Fitting a minibinder to an ArsR family regulator

How does a small protein hold on to a helical surface where greasy side chains lie among polar and charged ones? It has to cover nonpolar atoms without crowding them, and offer partners to any polar groups it takes out of water. Here the surface belongs to an ArsR family transcription regulator from Lactobacillaceae, and the binder has 73 residues in three helices.

The target sequence is: MANFQQSETALIESATLINIFAEKIRRQIIIALGNSDNGLNVTDITALVNISRPAVSHHLRLMREAGVIDMRSNGVEHIYFLTLTAPLQQLQATFATLTADNAPLSQS

The starting binder is: SEEEERDKFTLRLLREQRDFVKMMLKIFAQVDKPPYAKVFKDNKDIFKKLTNAQKEALPIIERLIERLEKKLA

Here is the predicted structure of the unmutated complex.
Amino acid sequence: MANFQQSETALIESATLINIFAEKIRRQIIIALGNSDNGLNVTDITALVNISRPAVSHHLRLMREAGVIDMRSNGVEHIYFLTLTAPLQQLQATFATLTADNAPLSQS
Amino acid sequence: SEEEERDKFTLRLLREQRDFVKMMLKIFAQVDKPPYAKVFKDNKDIFKKLTNAQKEALPIIERLIERLEKKLA
């Protein structure tokens, strides 16, 4: 009898990803990166969002730590790009776990 | 009590999840339009699975919230 505990664990583990997507600025960064063909550097991203360059850099660090974006070097600059597959899989698993763990509640 | 504090924490998480799911389903309804069309181009299978999982989970999340709100009342 641990279904609710497994659901709670899944919710806690997903909280970082949910917080990344819940912030409007980070959604704007995701949109900008997704609509680029080859990624964007910090200067490109800053031109597209309405916050300071240091604030953009802060958001990018959080998003990289959460696995939502990554970067590659191109000379002296970093090019950021989306890495959504694993985050989307993790979110899908969270909601699937919630549904599976609460199946007894839905049957009666 | 420790159970009450755990329940309050869980309720906060469920409300955040509910709000997130509602937001994402609104965005997903516009997925074929700019600006989202290219964002998910390489992830269409996972995106579809996530959307279906969210639709299935939402009524369950709402039921869990209602049960915890009643328990804590």

Every structure here, and every judgment that binding rises, falls or holds, is computed rather than measured. Each candidate carries substitutions in the binder and is compared with the baseline, the best design so far.

In the starting binder, R6 forms a salt bridge with target E8, L50 lies against target L91, Q92 and F95, and A57 also meets F95. Is binding lost with R6->A/L50->R/A57->G? Yes, predicted binding declines steeply, and the start remains the baseline. No reliable complex emerges. A buried charge, a missing salt bridge and a helix loosened by glycine are all plausible causes, but this candidate cannot separate them.

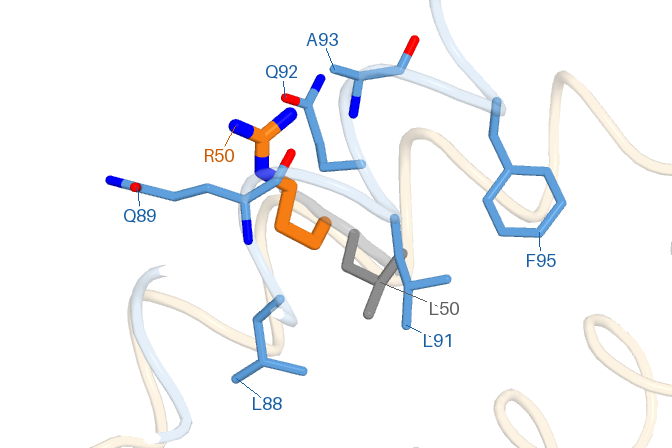
L50->R is laid onto the earlier pose near target L88, L91, Q92 and F95, with the old side chain gray, the new one orange and target residues blue. These views use one predicted model apiece and draw its polar contacts as dashes; the description keeps to bonds found in a majority of the models.

Binder Q54, in helix 3, rests on target F95. Suppose Q54->M were introduced: what would happen to binding? It would likely improve, and this candidate becomes the baseline. M54 meets the same ring, while binder R6 gains a hydrogen bond to target Q5. A nonpolar side chain probably suits the aromatic surface better than an amide does.

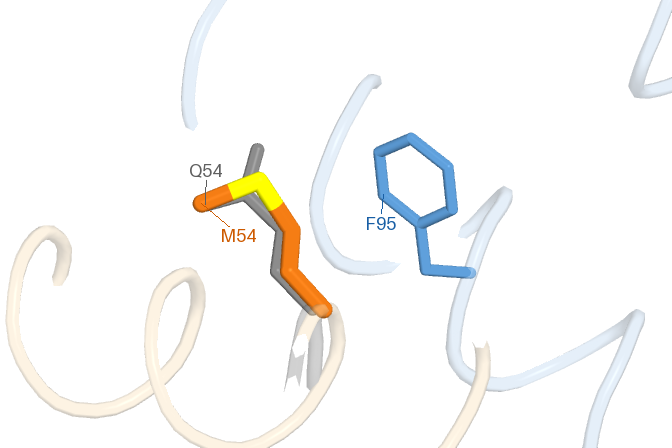
Q54->M is shown beside target F95.

In helix 1, binder R6 now reaches both Q5 and E8 of the target. Does R6->A alone disrupt the association? Yes, association is predicted to suffer, so R6 stays. Alanine makes no lasting contact with the target, presumably because it is too short and has no polar group to offer.

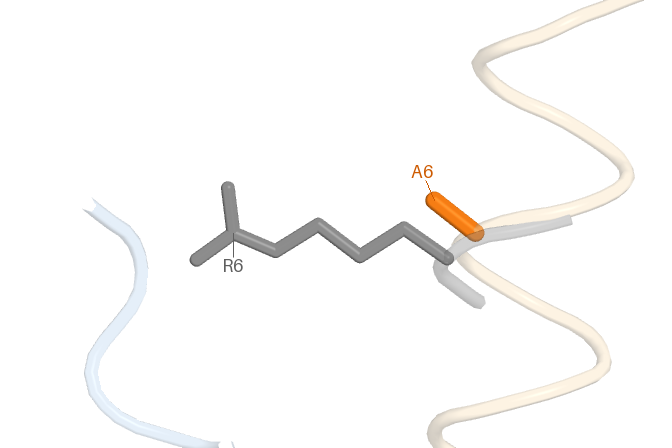
R6->A is shown with the old binder laid onto the new pose and no target residue close enough to draw.

Binder P34 sits in a loop and has no regular partner on the target. Can you say what P34->Y does to the interaction? Nothing notable is predicted, and the baseline stands. Despite small contact shifts elsewhere, tyrosine finds no partner either, so its ring probably lies too far away to help.

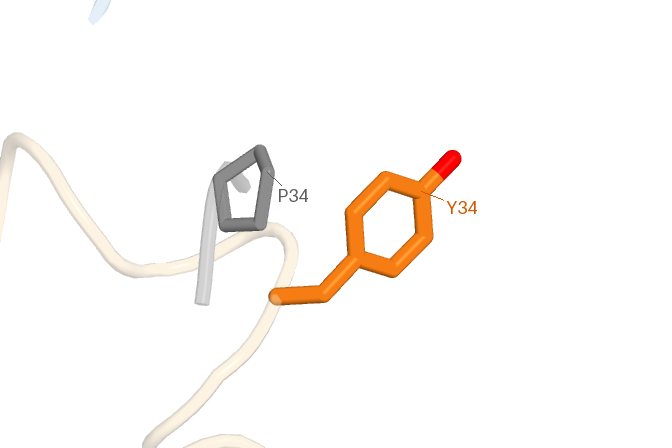
P34->Y is shown with no target residue near enough to draw.

Binder E56, in helix 3, only grazes target T99. Is E56->Y a gain-of-affinity substitution? No, computed affinity is about the same, and E56 stays. Tyrosine brushes that threonine just as lightly, which suggests a peripheral position where neither charge nor aromatic surface counts for much.

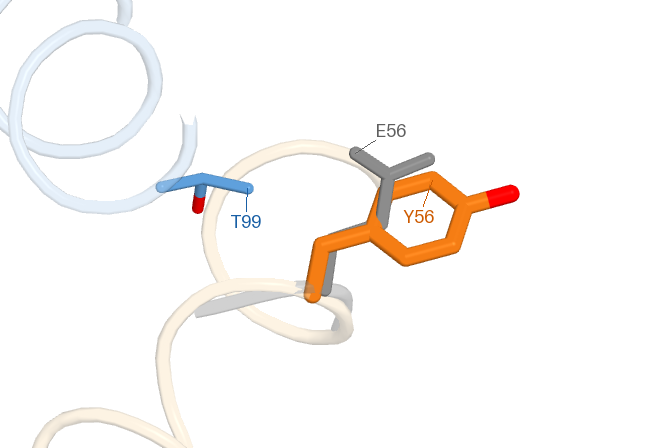
E56->Y is shown beside target T99.

Farther along helix 3, binder L64 leans on target L105. Is binding lost with L64->R? No, it is predicted to be preserved, though the substitution is not kept. Arginine only skims target L98, while binder L13 and M23 pick up contacts with target L11 and F21, respectively. The position may be exposed enough for a charge to remain in water.

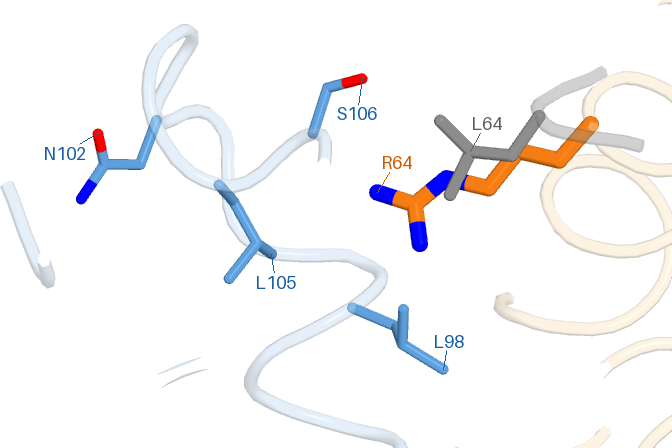
L64->R is shown with target L98, N102, L105 and S106.

Binder N43, in the loop before helix 3, hydrogen bonds to target T85 and touches target L88. If N43->Q were introduced, what would happen to binding? Probably little at all, so the baseline is unchanged. Glutamine keeps both interactions and also rests against the threonine, and binder F40 gains contact with target L88. Either amide seems able to do the job.

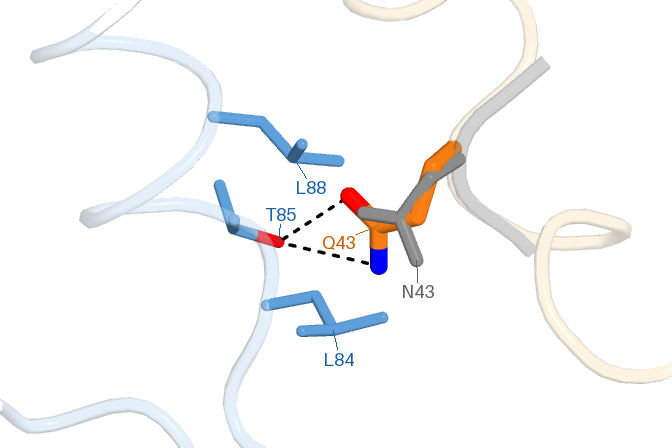
N43->Q is shown with target L84, T85 and L88.

Binder Q17, in helix 1, nestles among target L11, I18 and F95. Binder K38, in helix 2, touches target N35, hydrogen bonds to its backbone and pairs with target D37. Binder A53, in helix 3, lightly brushes target Q92, F95, A96 and T99. Does Q17->K/K38->T/A53->W disrupt the association? Yes, severely in the prediction, and the candidate is dropped. It has no dependable bound structure. A lysine among greasy residues or a tryptophan in a narrow space could be responsible, but no substitution can be singled out.

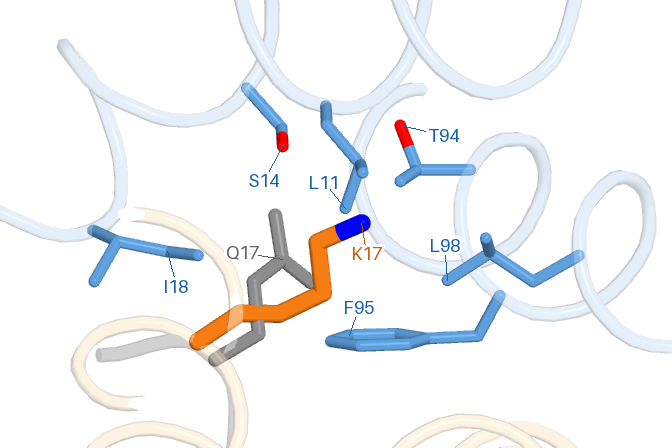
Q17->K is laid onto the earlier pose among target L11, S14, I18 and F95.

Take binder K38 by itself, with its links to target N35 and D37. What does K38->Q do to the interaction? The modelled interaction holds, and K38 is retained. Glutamine still lies against target N35 but lacks the hydrogen bond and salt bridge. Those bonds may be worth little because water competes for them.

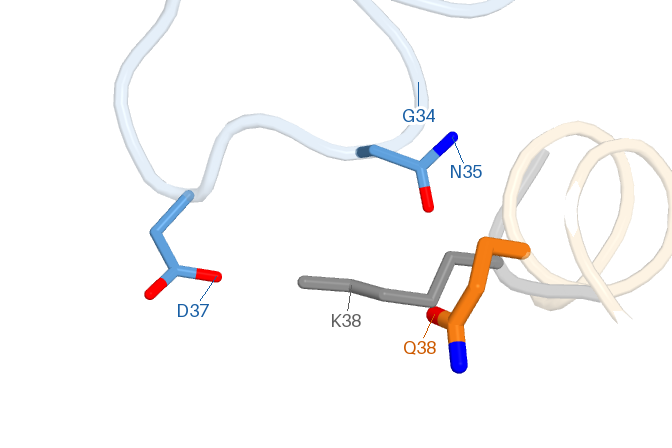
K38->Q is shown with target G34, N35 and D37.

Binder L50, in helix 3, fits against target L91, Q92 and F95. Does swapping it for its isomer, L50->I, raise affinity? No, it sharply reduces predicted affinity, so leucine stays. Isoleucine contacts target L88 and Q92, leaving L91 and F95, and binder R6 loses its bonds to the target. Isoleucine branches closer to the backbone, so the likely lesson is that shape matters here even when greasiness is equal.

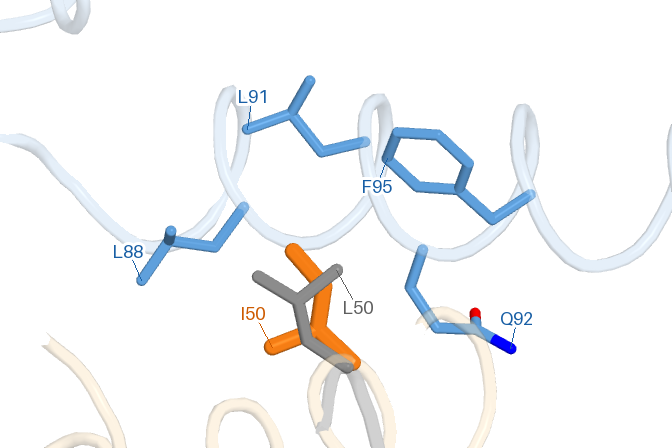
L50->I is shown with target L88, L91, Q92 and F95.

Binder V39, in helix 2, touches target I31 and G34. Is binding lost with V39->I? No, it is expected to be preserved, and the baseline stands. Isoleucine keeps target G34 and trades I31 for I30, apparently exchanging one nonpolar contact for a similar one.

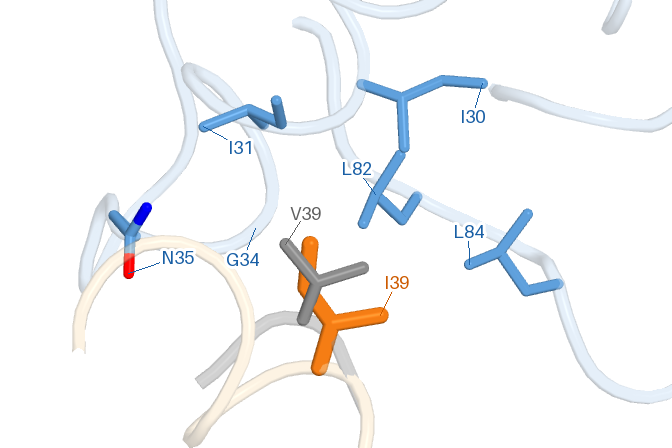
V39->I is shown with target I30, I31, G34 and their neighbours.

Return to binder R6 and its bonds to target Q5 and E8. Suppose R6->H were introduced: how would binding respond? It would probably change very little, and R6 stays. Histidine lies against target E8 and hydrogen bonds to it. Set beside the alanine result, this suggests that a polar group reaching the glutamate can stand in for a salt bridge.

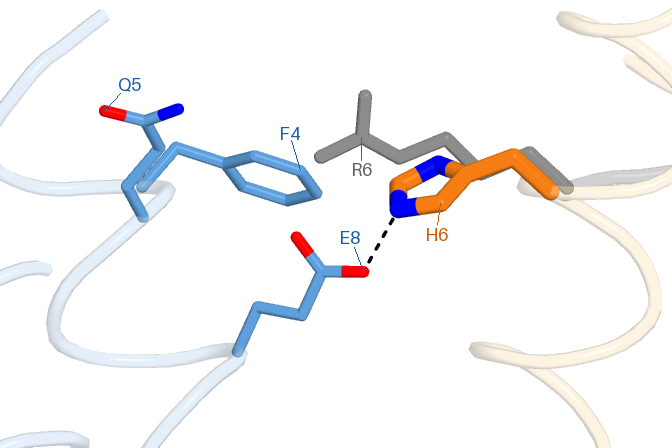
R6->H is shown with target F4, Q5 and E8.

Binder A57, in helix 3, puts its methyl group against target F95. Does A57->I disrupt the association? Yes, the computed association is badly disrupted, and alanine stays. The binder can no longer be placed with confidence, so there are no new contacts to read. A reasonable inference is that the helix lies too close to the target to admit a larger, branched side chain.

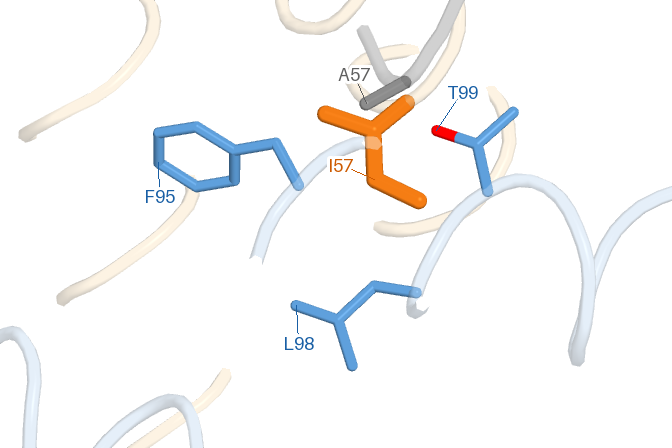
A57->I is shown with target F95, L98 and T99.

One turn back, binder A53 just reaches target Q92, F95, A96 and T99. Can you say what A53->Y does to the interaction? It loosens the predicted interaction and is not kept. Tyrosine does make fuller contact with target Q92, F95 and A96, while binder I46 shifts from target Q92 to T85. The ring may win its contacts by disturbing the fit of its neighbours.

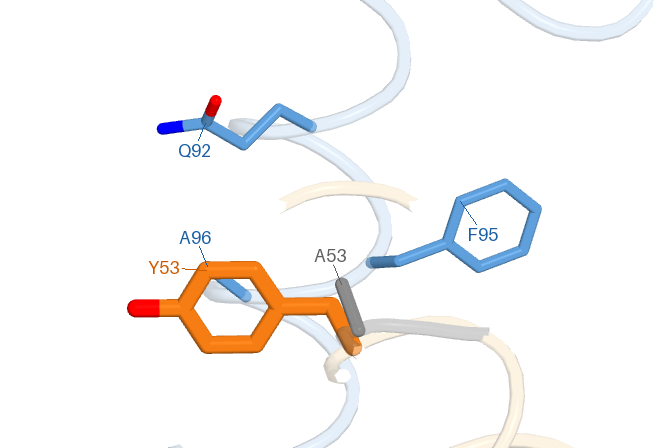
A53->Y is shown with target Q92, F95 and A96.

Binder M54 rests on target F95. Is M54->V a gain-of-affinity substitution? No, predicted affinity is essentially unchanged, and methionine stays. Valine meets the same ring, although binder L50 loses touch with it. Since valine matches methionine and methionine beats glutamine, nonpolar character seems to matter more here than length.

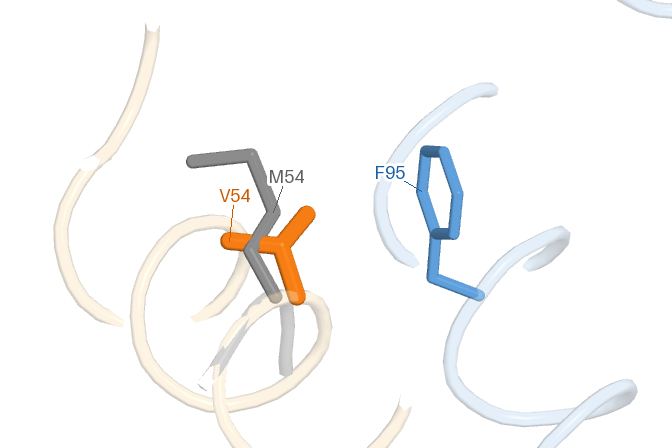
M54->V is shown beside target F95.

Binder Q17 holds its amide among target L11, I18 and F95. Is binding lost with Q17->H? No, a large gain is predicted, and this candidate becomes the baseline. Histidine keeps those neighbours and adds a hydrogen bond to target S14. Binder L13 and M23 gain contact with target L11 and F21, respectively, although binder R6 loses its polar links. A flat ring with polar nitrogens plausibly suits a greasy pocket with a serine at its edge.

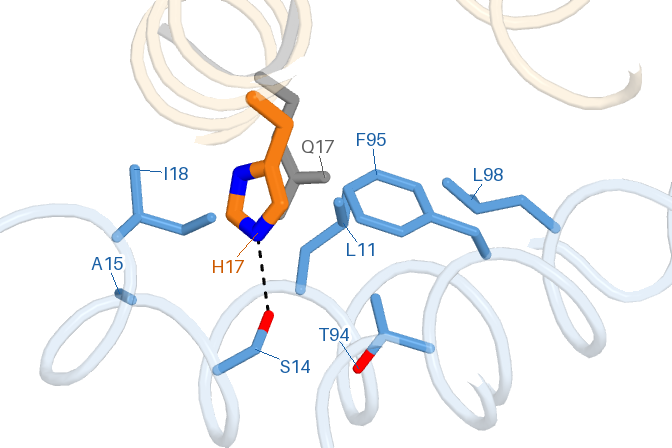
Q17->H is shown with target L11, S14, I18, F95 and their neighbours.

Binder H17 now occupies that pocket, M54 meets target F95, and binder K48, in helix 3, has no persistent target contact. Suppose H17->Q/K48->E/M54->Q were introduced: what would happen to binding? It would probably weaken greatly, so the baseline stands. Both glutamines keep their nonpolar neighbours, but the bond to target S14 disappears, and binder E48 finds no partner. Undoing two favorable substitutions is likely explanation enough, and the effect of the charge reversal remains unknown.

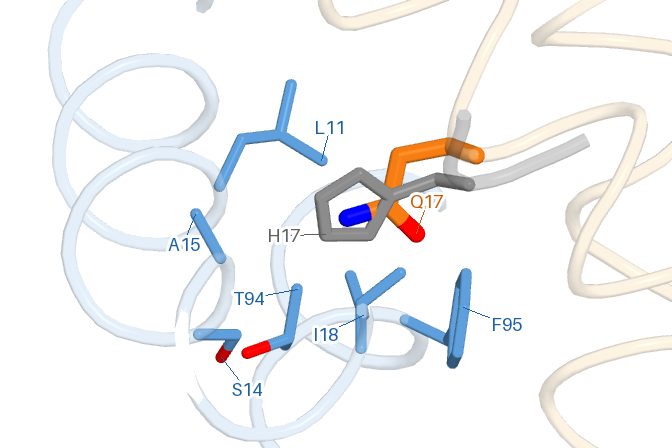
H17->Q is shown with target L11, S14, I18, F95 and their neighbours.

Binder V21 approaches target F95 from helix 1. Does V21->F disrupt the association? Yes, the modelled association weakens, and the substitution is dropped. The new ring touches target F95 and binder R6 regains its salt bridge, but binder A57 and I61 both lose contact with F95. The added bulk seems to displace helix 3 from their shared partner.

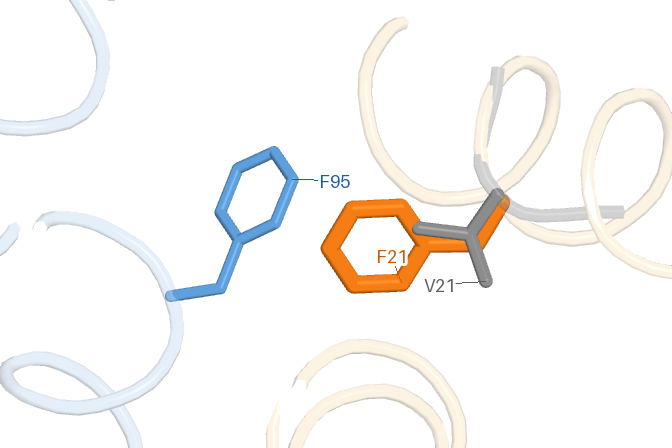
V21->F is shown beside target F95.

Binder T10, in helix 1, touches target F4 and hydrogen bonds to target E8. Binder V21 meets target F95, while binder F47, in helix 3, has no stable contact across the interface. What does T10->I/V21->A/F47->V do to the interaction? It is predicted to tighten it, and all three substitutions are kept. Binder I10 lies against target F4 and E8, A21 still meets target F95, and V47 grazes target L88. Elsewhere, binder A53 settles onto target F95 and R6 recovers its salt bridge, while H17 loses its bond to target S14. Smaller side chains may let the helices seat more closely, but the credit belongs to the three together.

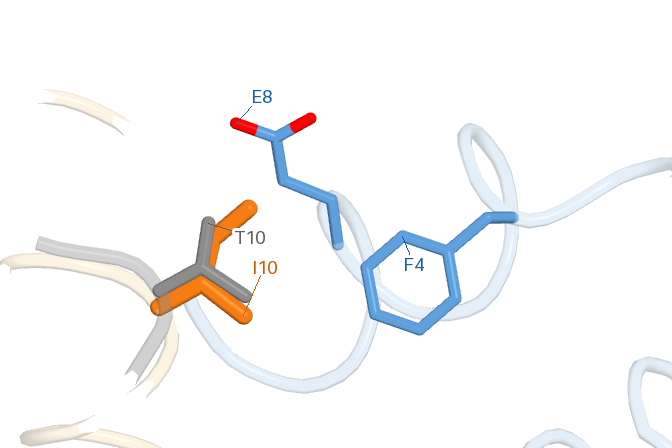
T10->I is shown with target F4 and E8.

This last candidate is the best overall. It carries T10->I/Q17->H/V21->A/F47->V/Q54->M, has a confidently modelled interface, and is predicted to bind far better than the start.

Its sequence is: SEEEERDKFILRLLREHRDFAKMMLKIFAQVDKPPYAKVFKDNKDIVKKLTNAMKEALPIIERLIERLEKKLA

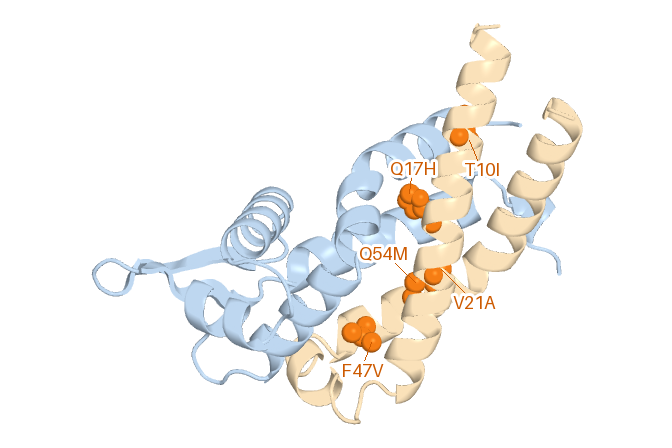
The whole final complex is shown with the target pale blue, the binder pale orange and the side chains that differ from the start as orange spheres.

What, then, does this target want? The predictions favor a close, mostly nonpolar enclosure of target F95, built from binder positions 17, 20 and 21 on helix 1 and 50, 53, 54, 57 and 61 on helix 3. They favor leucine at 50, a nonpolar residue such as methionine or valine at 54, and small side chains at 21, 53 and 57. At 17 they strongly favor histidine over glutamine, perhaps for its shape, since the best design lacks its hydrogen bond to target S14. Near target F4 and E8, they favor arginine or histidine over alanine at binder position 6, while isoleucine at 10 is supported only in combination.

The substitutions tried singly at binder positions 34, 38, 39, 43, 56 and 64 make little predicted difference. What the predictions warn against lies around target F95: isoleucine at binder position 50, added bulk at 21, 53 or 57 and, less certainly because they appear only in combinations, lysine at 17 or arginine at 50.